Antibody variants against the lectin domain of comitin

The target is the bulb-type lectin domain of comitin from Dictyostelium discoideum. The site spans strands and adjoining loops, where many lysines and arginines lie among aromatic, aliphatic and polar side chains.

The target sequence is: MELLRQGEHLHSTSRSTLESKCRKYKLIMQNDGNLVLYIGSLKSQSDEYCLWSSASCGKGHGPYRLSMQEDGNLVIYDSRNSAIWASGTMGHGVRGHYSMKLRSSGQIVVYDKYKQILYSSKP

The starting binder is an antibody Fv: VH: QITLKESGPTLVKPTQTLTLTCTFSGFSLDDDDIGVSWIRQPPGKALEWLASIIWDDYKIYNPSLKSRLTVTKDTSKNQVVLTMTNMDPVDTATYYCARIDDNYFDYWGQGTLVTVSS VL: DIQMTQSPSSLSTSVGDRVTITCRASQDIFRFLAWYQQKPGKAPKLLIYDVSVLQSGVASRFSGSGSGTDFTFTISSLQPEDVATYFCQQAVSYSATFGQGTKLEIK

Folding the sequences together gives this model.
């Protein structure tokens, strides 16, 4: 599954990953609070395969969740519901059907209702 | 196997309304990630995007043509219908329907040439 | 409205030659650019998206590069079946716009 729909979550303790359609890229909501994009097998989470991260390792208190919110923001929350990272897209674009996608180009993208790009990990 | 095919009249008179149907298979418009678009190409000229239907109900139109365009869908028949009003000889073109994904057009129908002439 | 300008408008080269086509956007489109191939009498075919990612089933002799406003499409060794018109397309906006095309012929 390469898509996180509005109102959906990834959890660091279960269902923690997305995979690109081409199957080369994995996005993982990790137990250390970091959201990390890897190339290659899910068996390895080593730094040599890391393409991008939220740089939120060690912030807050686990477990963590990544939320694609109805306000258009993509946010990592800790166990106390403190935001430790965000895409910064609250209120951007046209409301009503926000989504996040792991593209086969090796980037994450946040879309609004009309597929306008609001955020890219690779600007 | 993903396919799209355009159908409708190949000759219309100036001022008439053009109605084209795109019949597709191998995918669903219920997928949040997928849509269908109409694109035209006048003979020897660049492609021009006309309209898209994305998600279940959201429709987007080329702003320069918006007053003349309507796109609708029939999910029971896997069809998308384009209506374009007040046709003029400058609208003579090959009309394509295509699947849109990530704002790119990854599968196209064969196209249908529509000639606008007295 | 984002204008896409291609260069050259036509090109005639020999089998085995390296082909380079450029595309310029009127404003920053980041990495959201595609290349299409259109053979005479046929619909366009997507070759490359997100600047450099080959669509499934596309030969490795096709490649793309660039970012921002300036982009390049390359055929590393021209084959007879590559005779076509090539178009770029910006995909930063749902309101897609296309380059005017580059007609490629073999001498």
């Amino acid at each position: 599954m390469e898509l996180l729909r509005q109102g959906e979550h990834l959890h660091s303790t279960s269902r923690s990953t997305l995979e690109s359609k081409c199957r080369k890229y994995k996005l993982i909501m990790q137990n250390d609070g970091n959201l990390v994009l890897y190339i290659g097998s899910l068996k390895s989470q080593s730094d040599e395969y890391c393409l991008w991260s939220s740089a939120s390792c060690g912030k807050g208190h686990g477990p963590y969740r990544l939320s694609m919110q109805e306000d258009g923001n993509l946010v990592i929350y800790d166990s106390r519901n403190s935001a430790i990272w965000a895409s910064g897209t609250m209120g951007h674009g046209v409301r009503g059907h926000y989504s996040m996608k792991l593209r086969s180009s090796g980037q994450i993208v946040v879309y609004d209702k009309y597929k306008q790009i609001l955020y890219s990990s690779k600007p | 196997q993903i396919t799209l095919k355009e159908s409708g009249p190949t000759l219309v008179k100036p001022t008439q309304t053009l109605t084209l149907t795109c019949t597709f298979s191998g995918f669903s418009l219920d997928d949040d990630d997928i849509g269908v678009s109409w694109i035209r190409q006048p003979p020897g000229k660049a492609l021009e995007w006309l309209a898209s239907i994305i998600w279940d109900d959201y429709k987007i139109y080329n702003p320069s043509l918006k007053s003349r365009l309507t796109v609708t869908k029939d999910t029971s028949k896997n069809q998308v219908v384009l209506t374009m009003t007040n046709m003029d000889p400058v609208d003579t073109a090959t009309y394509y329907c295509a699947r849109i994904d990530d704002n790119y057009f990854d599968y196209w129908g064969q196209g249908t040439l529509v000639t606008v002439s007295s | 409205d984002i204008q896409m300008t291609q260069s050259p408008s036509s090109l005639s080269t020999s089998v085995g030659d390296r082909v380079t086509i450029t595309c310029r956007a009127s404003q920053d489109i980041f990495r959201f650019l595609a290349w299409y191939q259109q053979k005479p009498g046929k619909a366009p075919k997507l070759l490359i998206y997100d600047v450099s990612v080959l669509q499934s089933g596309v030969a490795s002799r096709f490649s793309g590069s660039g970012s921002g406003t300036d982009f390049t499409f390359t055929i590393s060794s021209l084959q007879p079946e590559d005779v076509a018109t090539y178009f770029c397309q910006q995909a930063v906006s749902y309101s897609a716009t296309f380059g005017q095309g580059t007609k490629l012929e073999i001498k």

Every structure and effect described here is computed, and none is measured. Numbering is sequential along each chain, and residues not introduced as heavy-chain or light-chain belong to the target. Each step mutates the best design so far, the incumbent, and its mutations are carried forward only where stated.

In the presence of light-chain Arg31 to Leu, predicted binding appears diminished, though with some doubt. The CDR-L1 arginine only grazes target Lys122 and Pro123, whereas leucine rests against Gln107 and Lys122. Elsewhere, heavy-chain Asp101 loses its salt bridge to Lys21, which may outweigh the new packing.

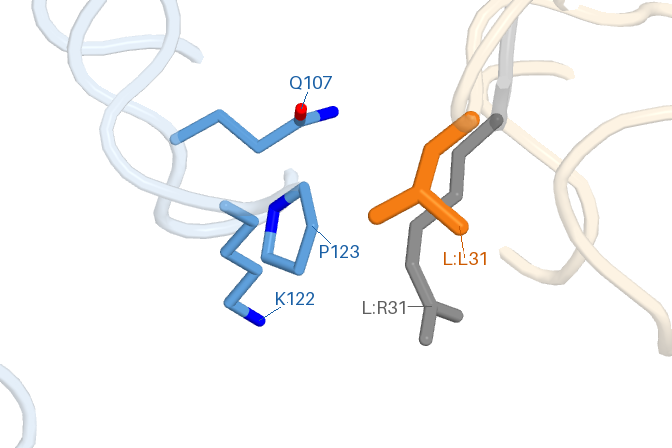
Light-chain Arg31 to Leu, with the old side chain gray, the new one orange, and target Gln107, Lys122 and Pro123 blue. In every panel, a dashed line is a polar contact in that particular model; the discussion ignores those that don't recur across predictions.

A variant combining heavy-chain Asp56 to Leu and Tyr58 to Ile with light-chain Arg31 to Gly and Tyr94 to Gly stays level with the incumbent in predicted affinity. In CDR-H2, the leucine picks up target His97, while the isoleucine releases it but keeps Lys113 and Tyr114. The glycines replace side chains that made little contact.

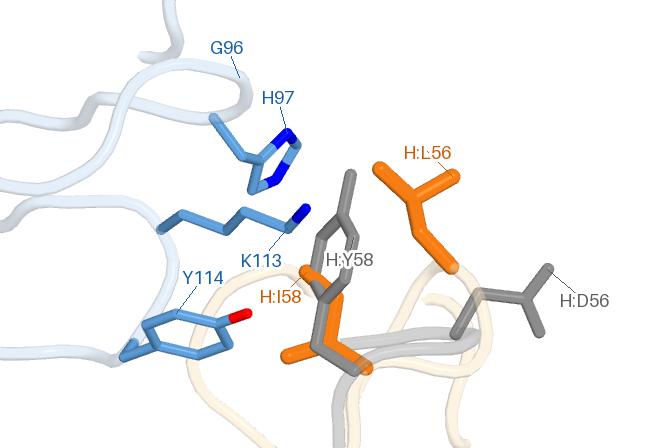
Heavy-chain Tyr58 to Ile and Asp56 to Leu, beside target His97, Lys113 and Tyr114.

When heavy-chain Asp56 to Leu, Tyr58 to Ile and Asp101 to Glu are introduced with light-chain Val92 to Lys, predicted binding is improved, and all four are kept. The CDR-H2 pair again covers target His97, Lys113 and Tyr114. The longer glutamate in CDR-H3 preserves salt bridges to Lys21 and Lys101, and the CDR-L3 lysine trades a hydrogen bond to Gln116 for one to the Ile117 backbone. No single mutation can be credited.

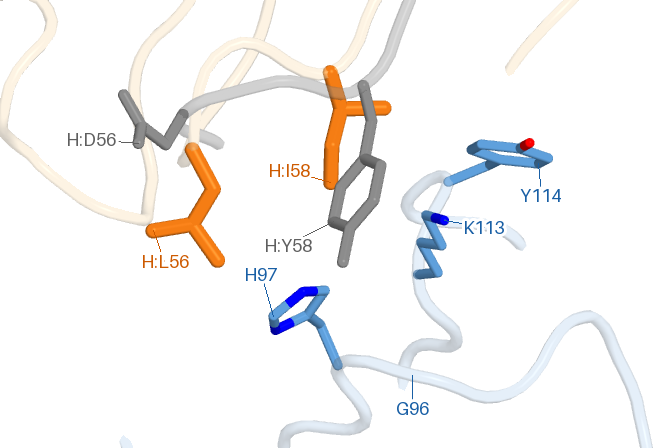
Heavy-chain Tyr58 to Ile and Asp56 to Leu, with target Gly96, His97, Lys113 and Tyr114.

With light-chain Phe32 to Tyr, affinity is expected to stay put. This CDR-L1 ring still lies against target Arg103 and Ile117, but packing with Gln107, Val109 and Ser120 gives way to hydrogen bonds with Gln107 and Ser120, apparently an even exchange.

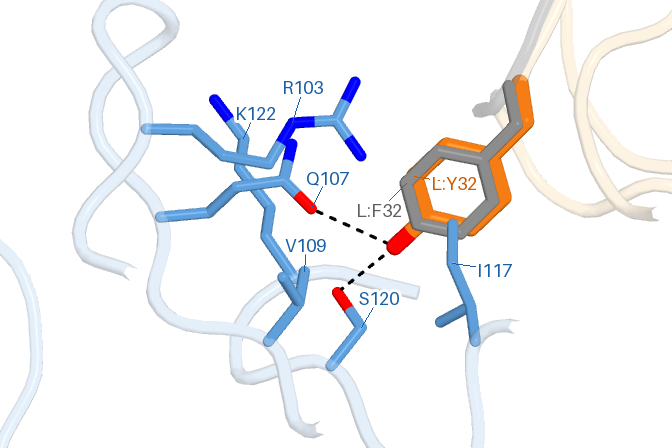
Light-chain Phe32 to Tyr, among target Arg103, Gln107, Val109, Ile117 and Ser120.

In the presence of light-chain Ser52 to Asp and Ala91 to Ser, modelled binding appears slightly enhanced, and both join the incumbent. Before and after, the first position makes no lasting contact and the second only brushes target Ile117. Contacts do not explain the gain, although added negative charge may suit so basic a site.

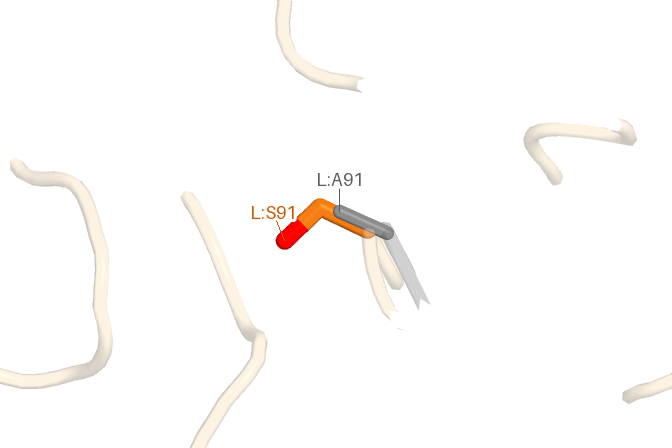
Light-chain Ala91 to Ser, with no target residue near enough to draw.

The variant with heavy-chain Asp102 to Val and Tyr104 to Trp sinks far below the incumbent in predicted affinity. The CDR-H3 aspartate forms salt bridges with target Lys101 and Arg103 and a hydrogen bond with Tyr111. Valine offers only packing against Tyr111 and Lys115, while tryptophan settles on Arg103. Losing the carboxylate is the likely cost, though this step does not isolate it.

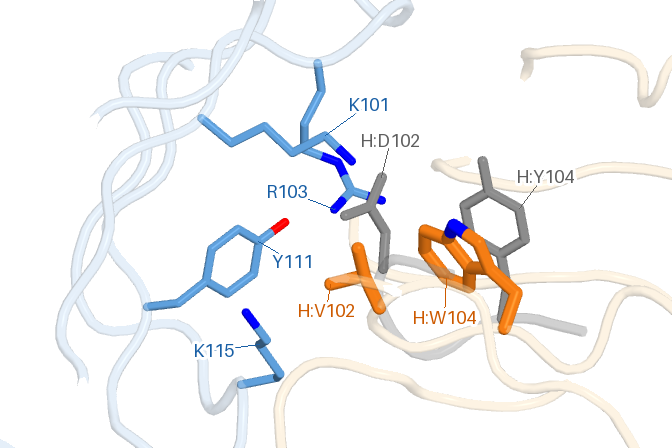
Heavy-chain Asp102 to Val and Tyr104 to Trp, near target Lys101, Arg103, Tyr111 and Lys115.

When heavy-chain Ile54 to Tyr is introduced with light-chain Phe30 to Lys, Phe32 to Tyr and Lys92 to Asp, predicted binding is essentially unchanged. The heavy-chain tyrosine meets target Lys115 instead of Tyr114, and the new lysine gives up contact with Pro123. Hydrogen bonds may compensate, from the light-chain tyrosine to Gln107 and Ser120 and from the aspartate's backbone to Gln116.

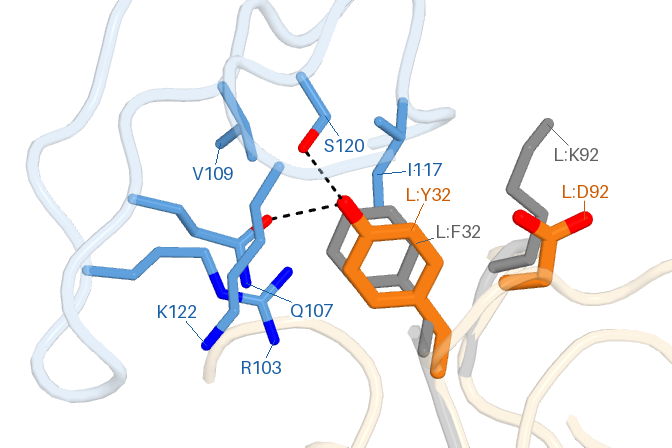
Light-chain Phe32 to Tyr and Lys92 to Asp, near target Arg103, Gln107, Ile117 and Ser120.

With heavy-chain Ile58 to Tyr and Ile100 to Asp, plus light-chain Arg31 to Asn and Ser91 to Ala, affinity is expected to hold steady. The tyrosine hydrogen-bonds to target His97, and asparagine removes a positive charge beside Lys122. The other two positions hardly engage the target. Heavy-chain Asp102 loses its bridge to Arg103, perhaps cancelling any benefit.

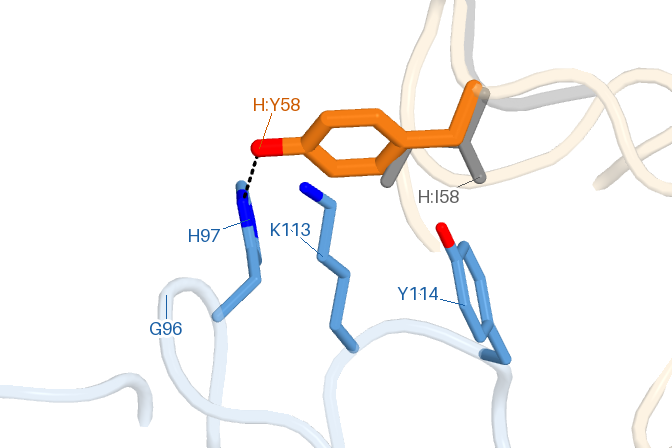
Heavy-chain Ile58 to Tyr, beside target His97, Lys113 and Tyr114.

In the presence of heavy-chain Ile60 to Val and Asn103 to Asp, with light-chain Asp50 to Tyr and Ser91 to Met, predicted binding appears greatly diminished. In the incumbent, heavy-chain Ile60 touches target Tyr114 and heavy-chain Asn103 hydrogen-bonds to the Lys115 backbone, while light-chain Asp50 pairs with Arg103 and bonds to Ser105. The variant cannot be placed reliably on the target, so disruption of these contacts is only a possible cause.

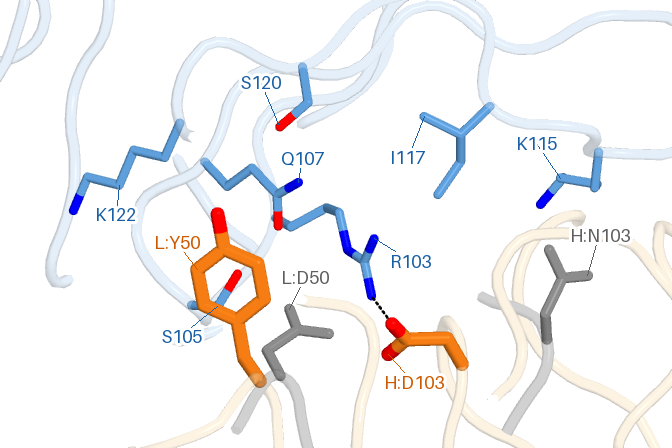
Light-chain Asp50 to Tyr and heavy-chain Asn103 to Asp, with target Arg103, Ser105 and Lys115.

The heavy-chain Asp33 to Tyr variant's computed affinity stays level with the incumbent's. This CDR-H1 aspartate bridges to target Lys21, Lys101 and Lys115, but also sits near the acidic Glu2. Tyrosine lies against Lys21 and hydrogen-bonds to it, which, together with relief of repulsion, may offset the lost bridges.

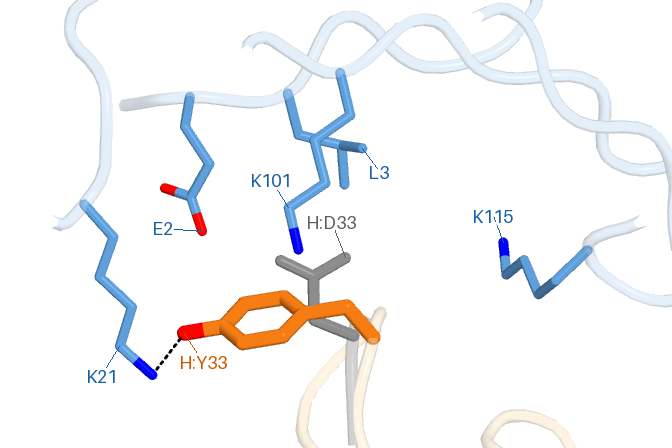
Heavy-chain Asp33 to Tyr, among target Glu2, Lys21, Lys101 and Lys115.

When heavy-chain Asp32 to Met is introduced, modelled binding is left much as it was. Methionine preserves this CDR-H1 position's packing against target Leu3 and Arg5 but cannot form the salt bridge to Arg5, suggesting that the bridge is dispensable.

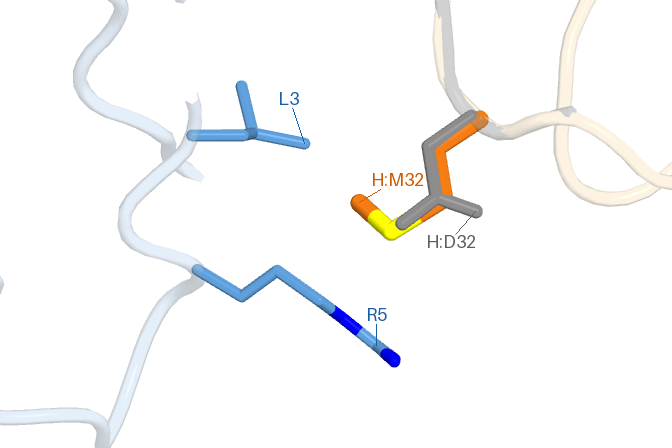
Heavy-chain Asp32 to Met, beside target Leu3 and Arg5.

With light-chain Lys92 to Leu, affinity is predicted to stay put. Leucine makes hydrophobic contact with target Ile117, which the lysine scarcely reaches in this incumbent. Heavy-chain Asp33 and Trp55 meanwhile lose contacts with Lys115, possibly balancing the gain.

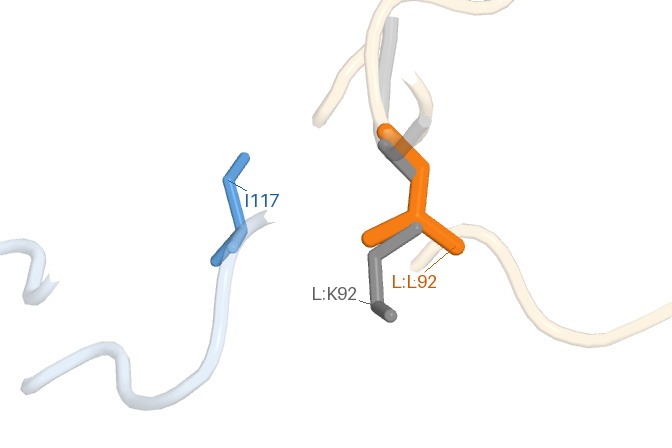
Light-chain Lys92 to Leu, beside target Ile117.

In the presence of light-chain Tyr94 to Gly, predicted binding appears slightly enhanced, and the mutation is kept. The ring's packing against target Tyr114 is lost, but light-chain Lys92 gains a backbone-to-backbone hydrogen bond with Ile117, and light-chain Ser93 meets Gln116. Glycine may allow CDR-L3 to settle more closely against this target loop.

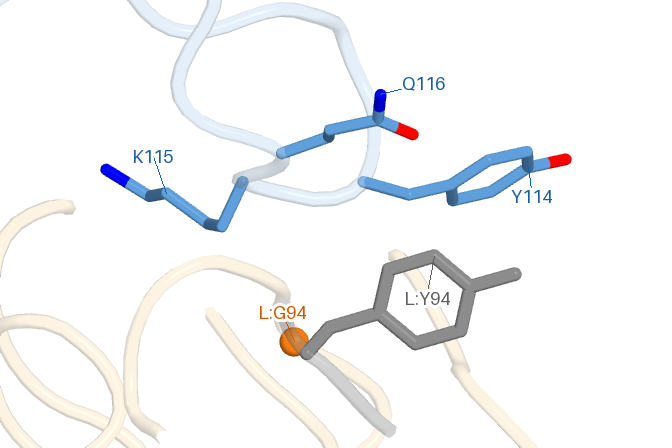
Light-chain Tyr94 to Gly, near target Tyr114, Lys115 and Gln116.

The variant with light-chain Arg31 to Asn and Lys92 to Trp roughly matches the incumbent in predicted affinity. Asparagine exchanges packing against target Lys122 and Pro123 for a hydrogen bond to Gln107, and removes a like-charge pairing. Tryptophan covers Ile117 while its backbone bond shifts to Gln116. Both positions seem tolerant.

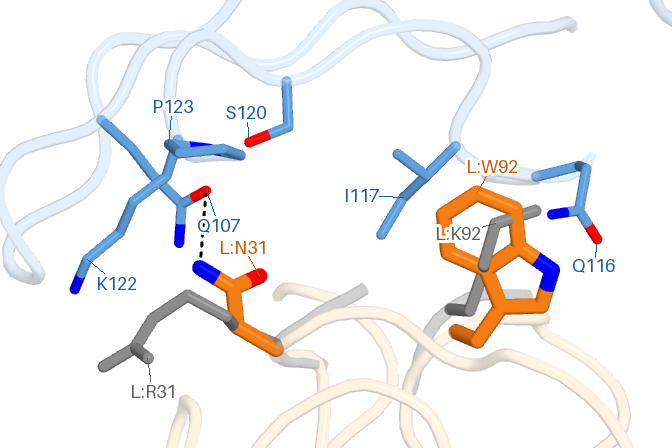
Light-chain Lys92 to Trp and Arg31 to Asn, near target Gln107, Gln116, Ile117 and Lys122.

When heavy-chain Asn103 to Ile and light-chain Val53 to Gln are introduced, predicted binding is weakened. Isoleucine contacts target Arg103 and Tyr111 but lacks the amide's hydrogen bond to the Lys115 backbone, and heavy-chain Glu101 loses its bridge to Lys101. Glutamine touches Ser105 as valine did, so the CDR-H3 change is the likelier, though unproven, cause.

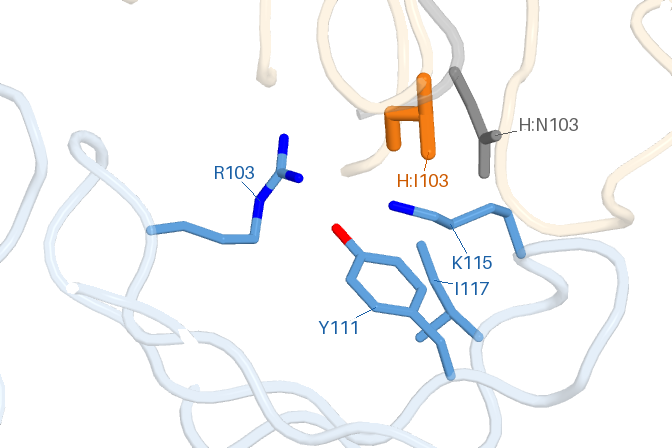
Heavy-chain Asn103 to Ile, among target Arg103, Tyr111 and Lys115.

With light-chain Phe30 to Ser, affinity is expected to remain about the same. The CDR-L1 ring rests on target Pro123, whereas the small serine only skims Lys122 and Pro123. Packing against this end of the domain appears to contribute little.

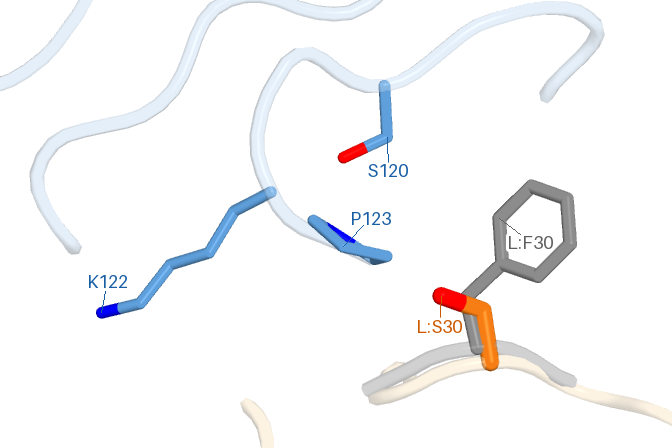
Light-chain Phe30 to Ser, near target Ser120, Lys122 and Pro123.

In the presence of heavy-chain Ile34 to Leu and Ile58 to Glu, with light-chain Phe30 to Asn and Arg31 to Gly, modelled binding appears sharply diminished. Glutamate gains a salt bridge to target Lys113 but leaves His97, and the leucine makes no stable contact. The light-chain pair gives up packing against Lys122 and Pro123. Losses in several loops may add up, but no one contact explains so large a fall.

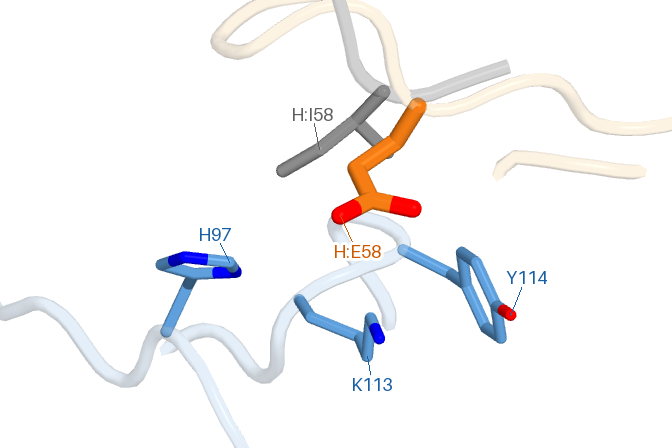
Heavy-chain Ile58 to Glu, beside target His97, Lys113 and Tyr114.

The variant with heavy-chain Asp33 to Gln, Ile54 to Tyr, Trp55 to Leu and Asp102 to Tyr sinks far below the incumbent in computed affinity. Replacing the aspartates removes salt bridges to target Lys21, Lys101 and Arg103, for which new hydrogen bonds to Ser99, Glu2 and Arg103 seem poor substitutes. The leucine fails to reach His97, while heavy-chain Tyr54 keeps contact with Lys115. Lost charge pairing is a plausible cause, though the mutations are not separated.

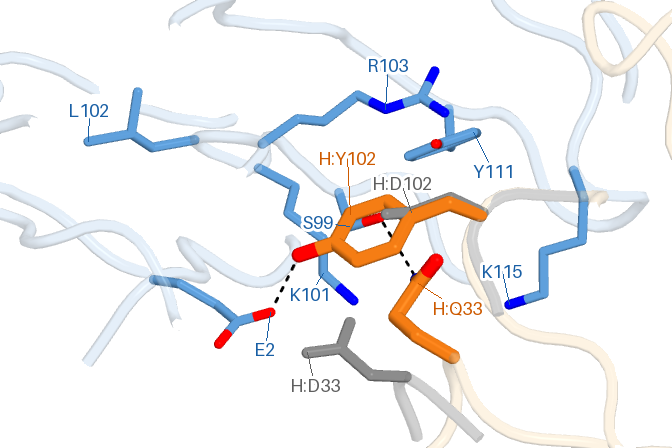
Heavy-chain Asp33 to Gln and Asp102 to Tyr, near target Glu2, Ser99, Lys101 and Arg103.

When heavy-chain Glu101 to Arg and light-chain Arg31 to Gly are introduced, binding is predicted to weaken. The new arginine forfeits salt bridges to target Lys21 and Lys101 and places a positive charge beside Lys21. Glycine loses packing against Lys122 and Pro123, but it also featured in a neutral combination, which points toward the charge reversal.

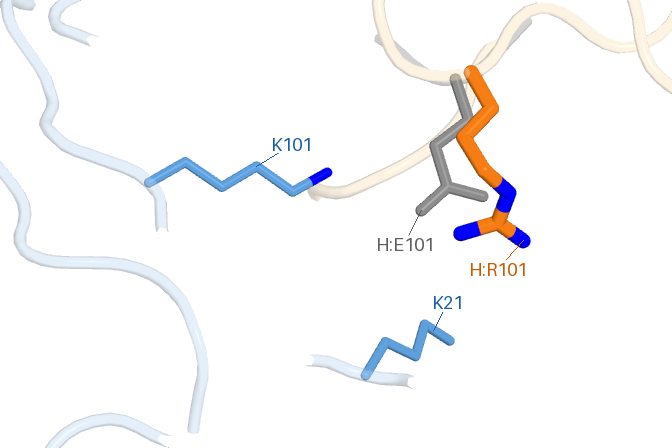
Heavy-chain Glu101 to Arg, beside target Lys21 and Lys101.

The best design overall is: VH: QITLKESGPTLVKPTQTLTLTCTFSGFSLDDDDIGVSWIRQPPGKALEWLASIIWLDIKIYNPSLKSRLTVTKDTSKNQVVLTMTNMDPVDTATYYCARIEDNYFDYWGQGTLVTVSS VL: DIQMTQSPSSLSTSVGDRVTITCRASQDIFRFLAWYQQKPGKAPKLLIYDVDVLQSGVASRFSGSGSGTDFTFTISSLQPEDVATYFCQQSKSGSATFGQGTKLEIK

It carries heavy-chain Asp56 to Leu, Tyr58 to Ile and Asp101 to Glu, with light-chain Ser52 to Asp, Ala91 to Ser, Val92 to Lys and Tyr94 to Gly. Its predicted binding is far better than that of the start, and its interface is modelled with confidence.

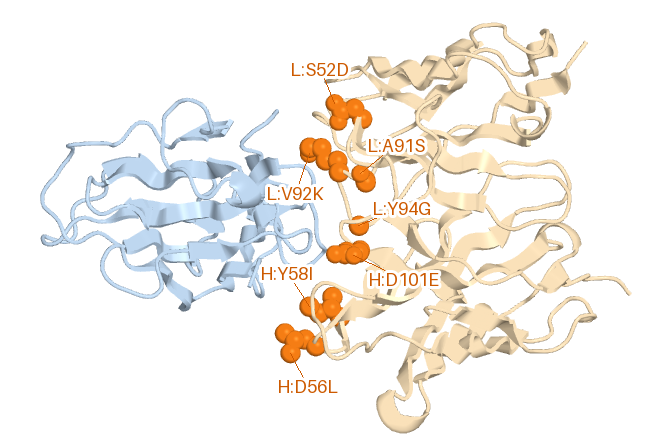
The whole final complex, with the target pale blue, the binder pale orange and side chains that differ from the start as orange spheres.

The predictions favor an acidic center facing target Lys21, Lys101 and Arg103, supplied by heavy-chain Glu101 and Asp102 and light-chain Asp50, with the amide of heavy-chain Asn103 bonding to the Lys115 backbone. Around it, they favor hydrophobic or aromatic side chains at heavy-chain positions 54, 55, 56, 58 and 60, against target His97 and Lys113 to Lys115. An aromatic ring suits light-chain position 32, over target Arg103 and Ile117, and glycine is slightly preferred at light-chain position 94. Heavy-chain positions 32 and 33 and light-chain positions 30 and 92 tolerate quite different side chains. The changes to avoid, judged from combined mutations, are those that replace the central acids with hydrophobic, aromatic or basic residues, remove the neighboring amide, or strip packing from several loops at once.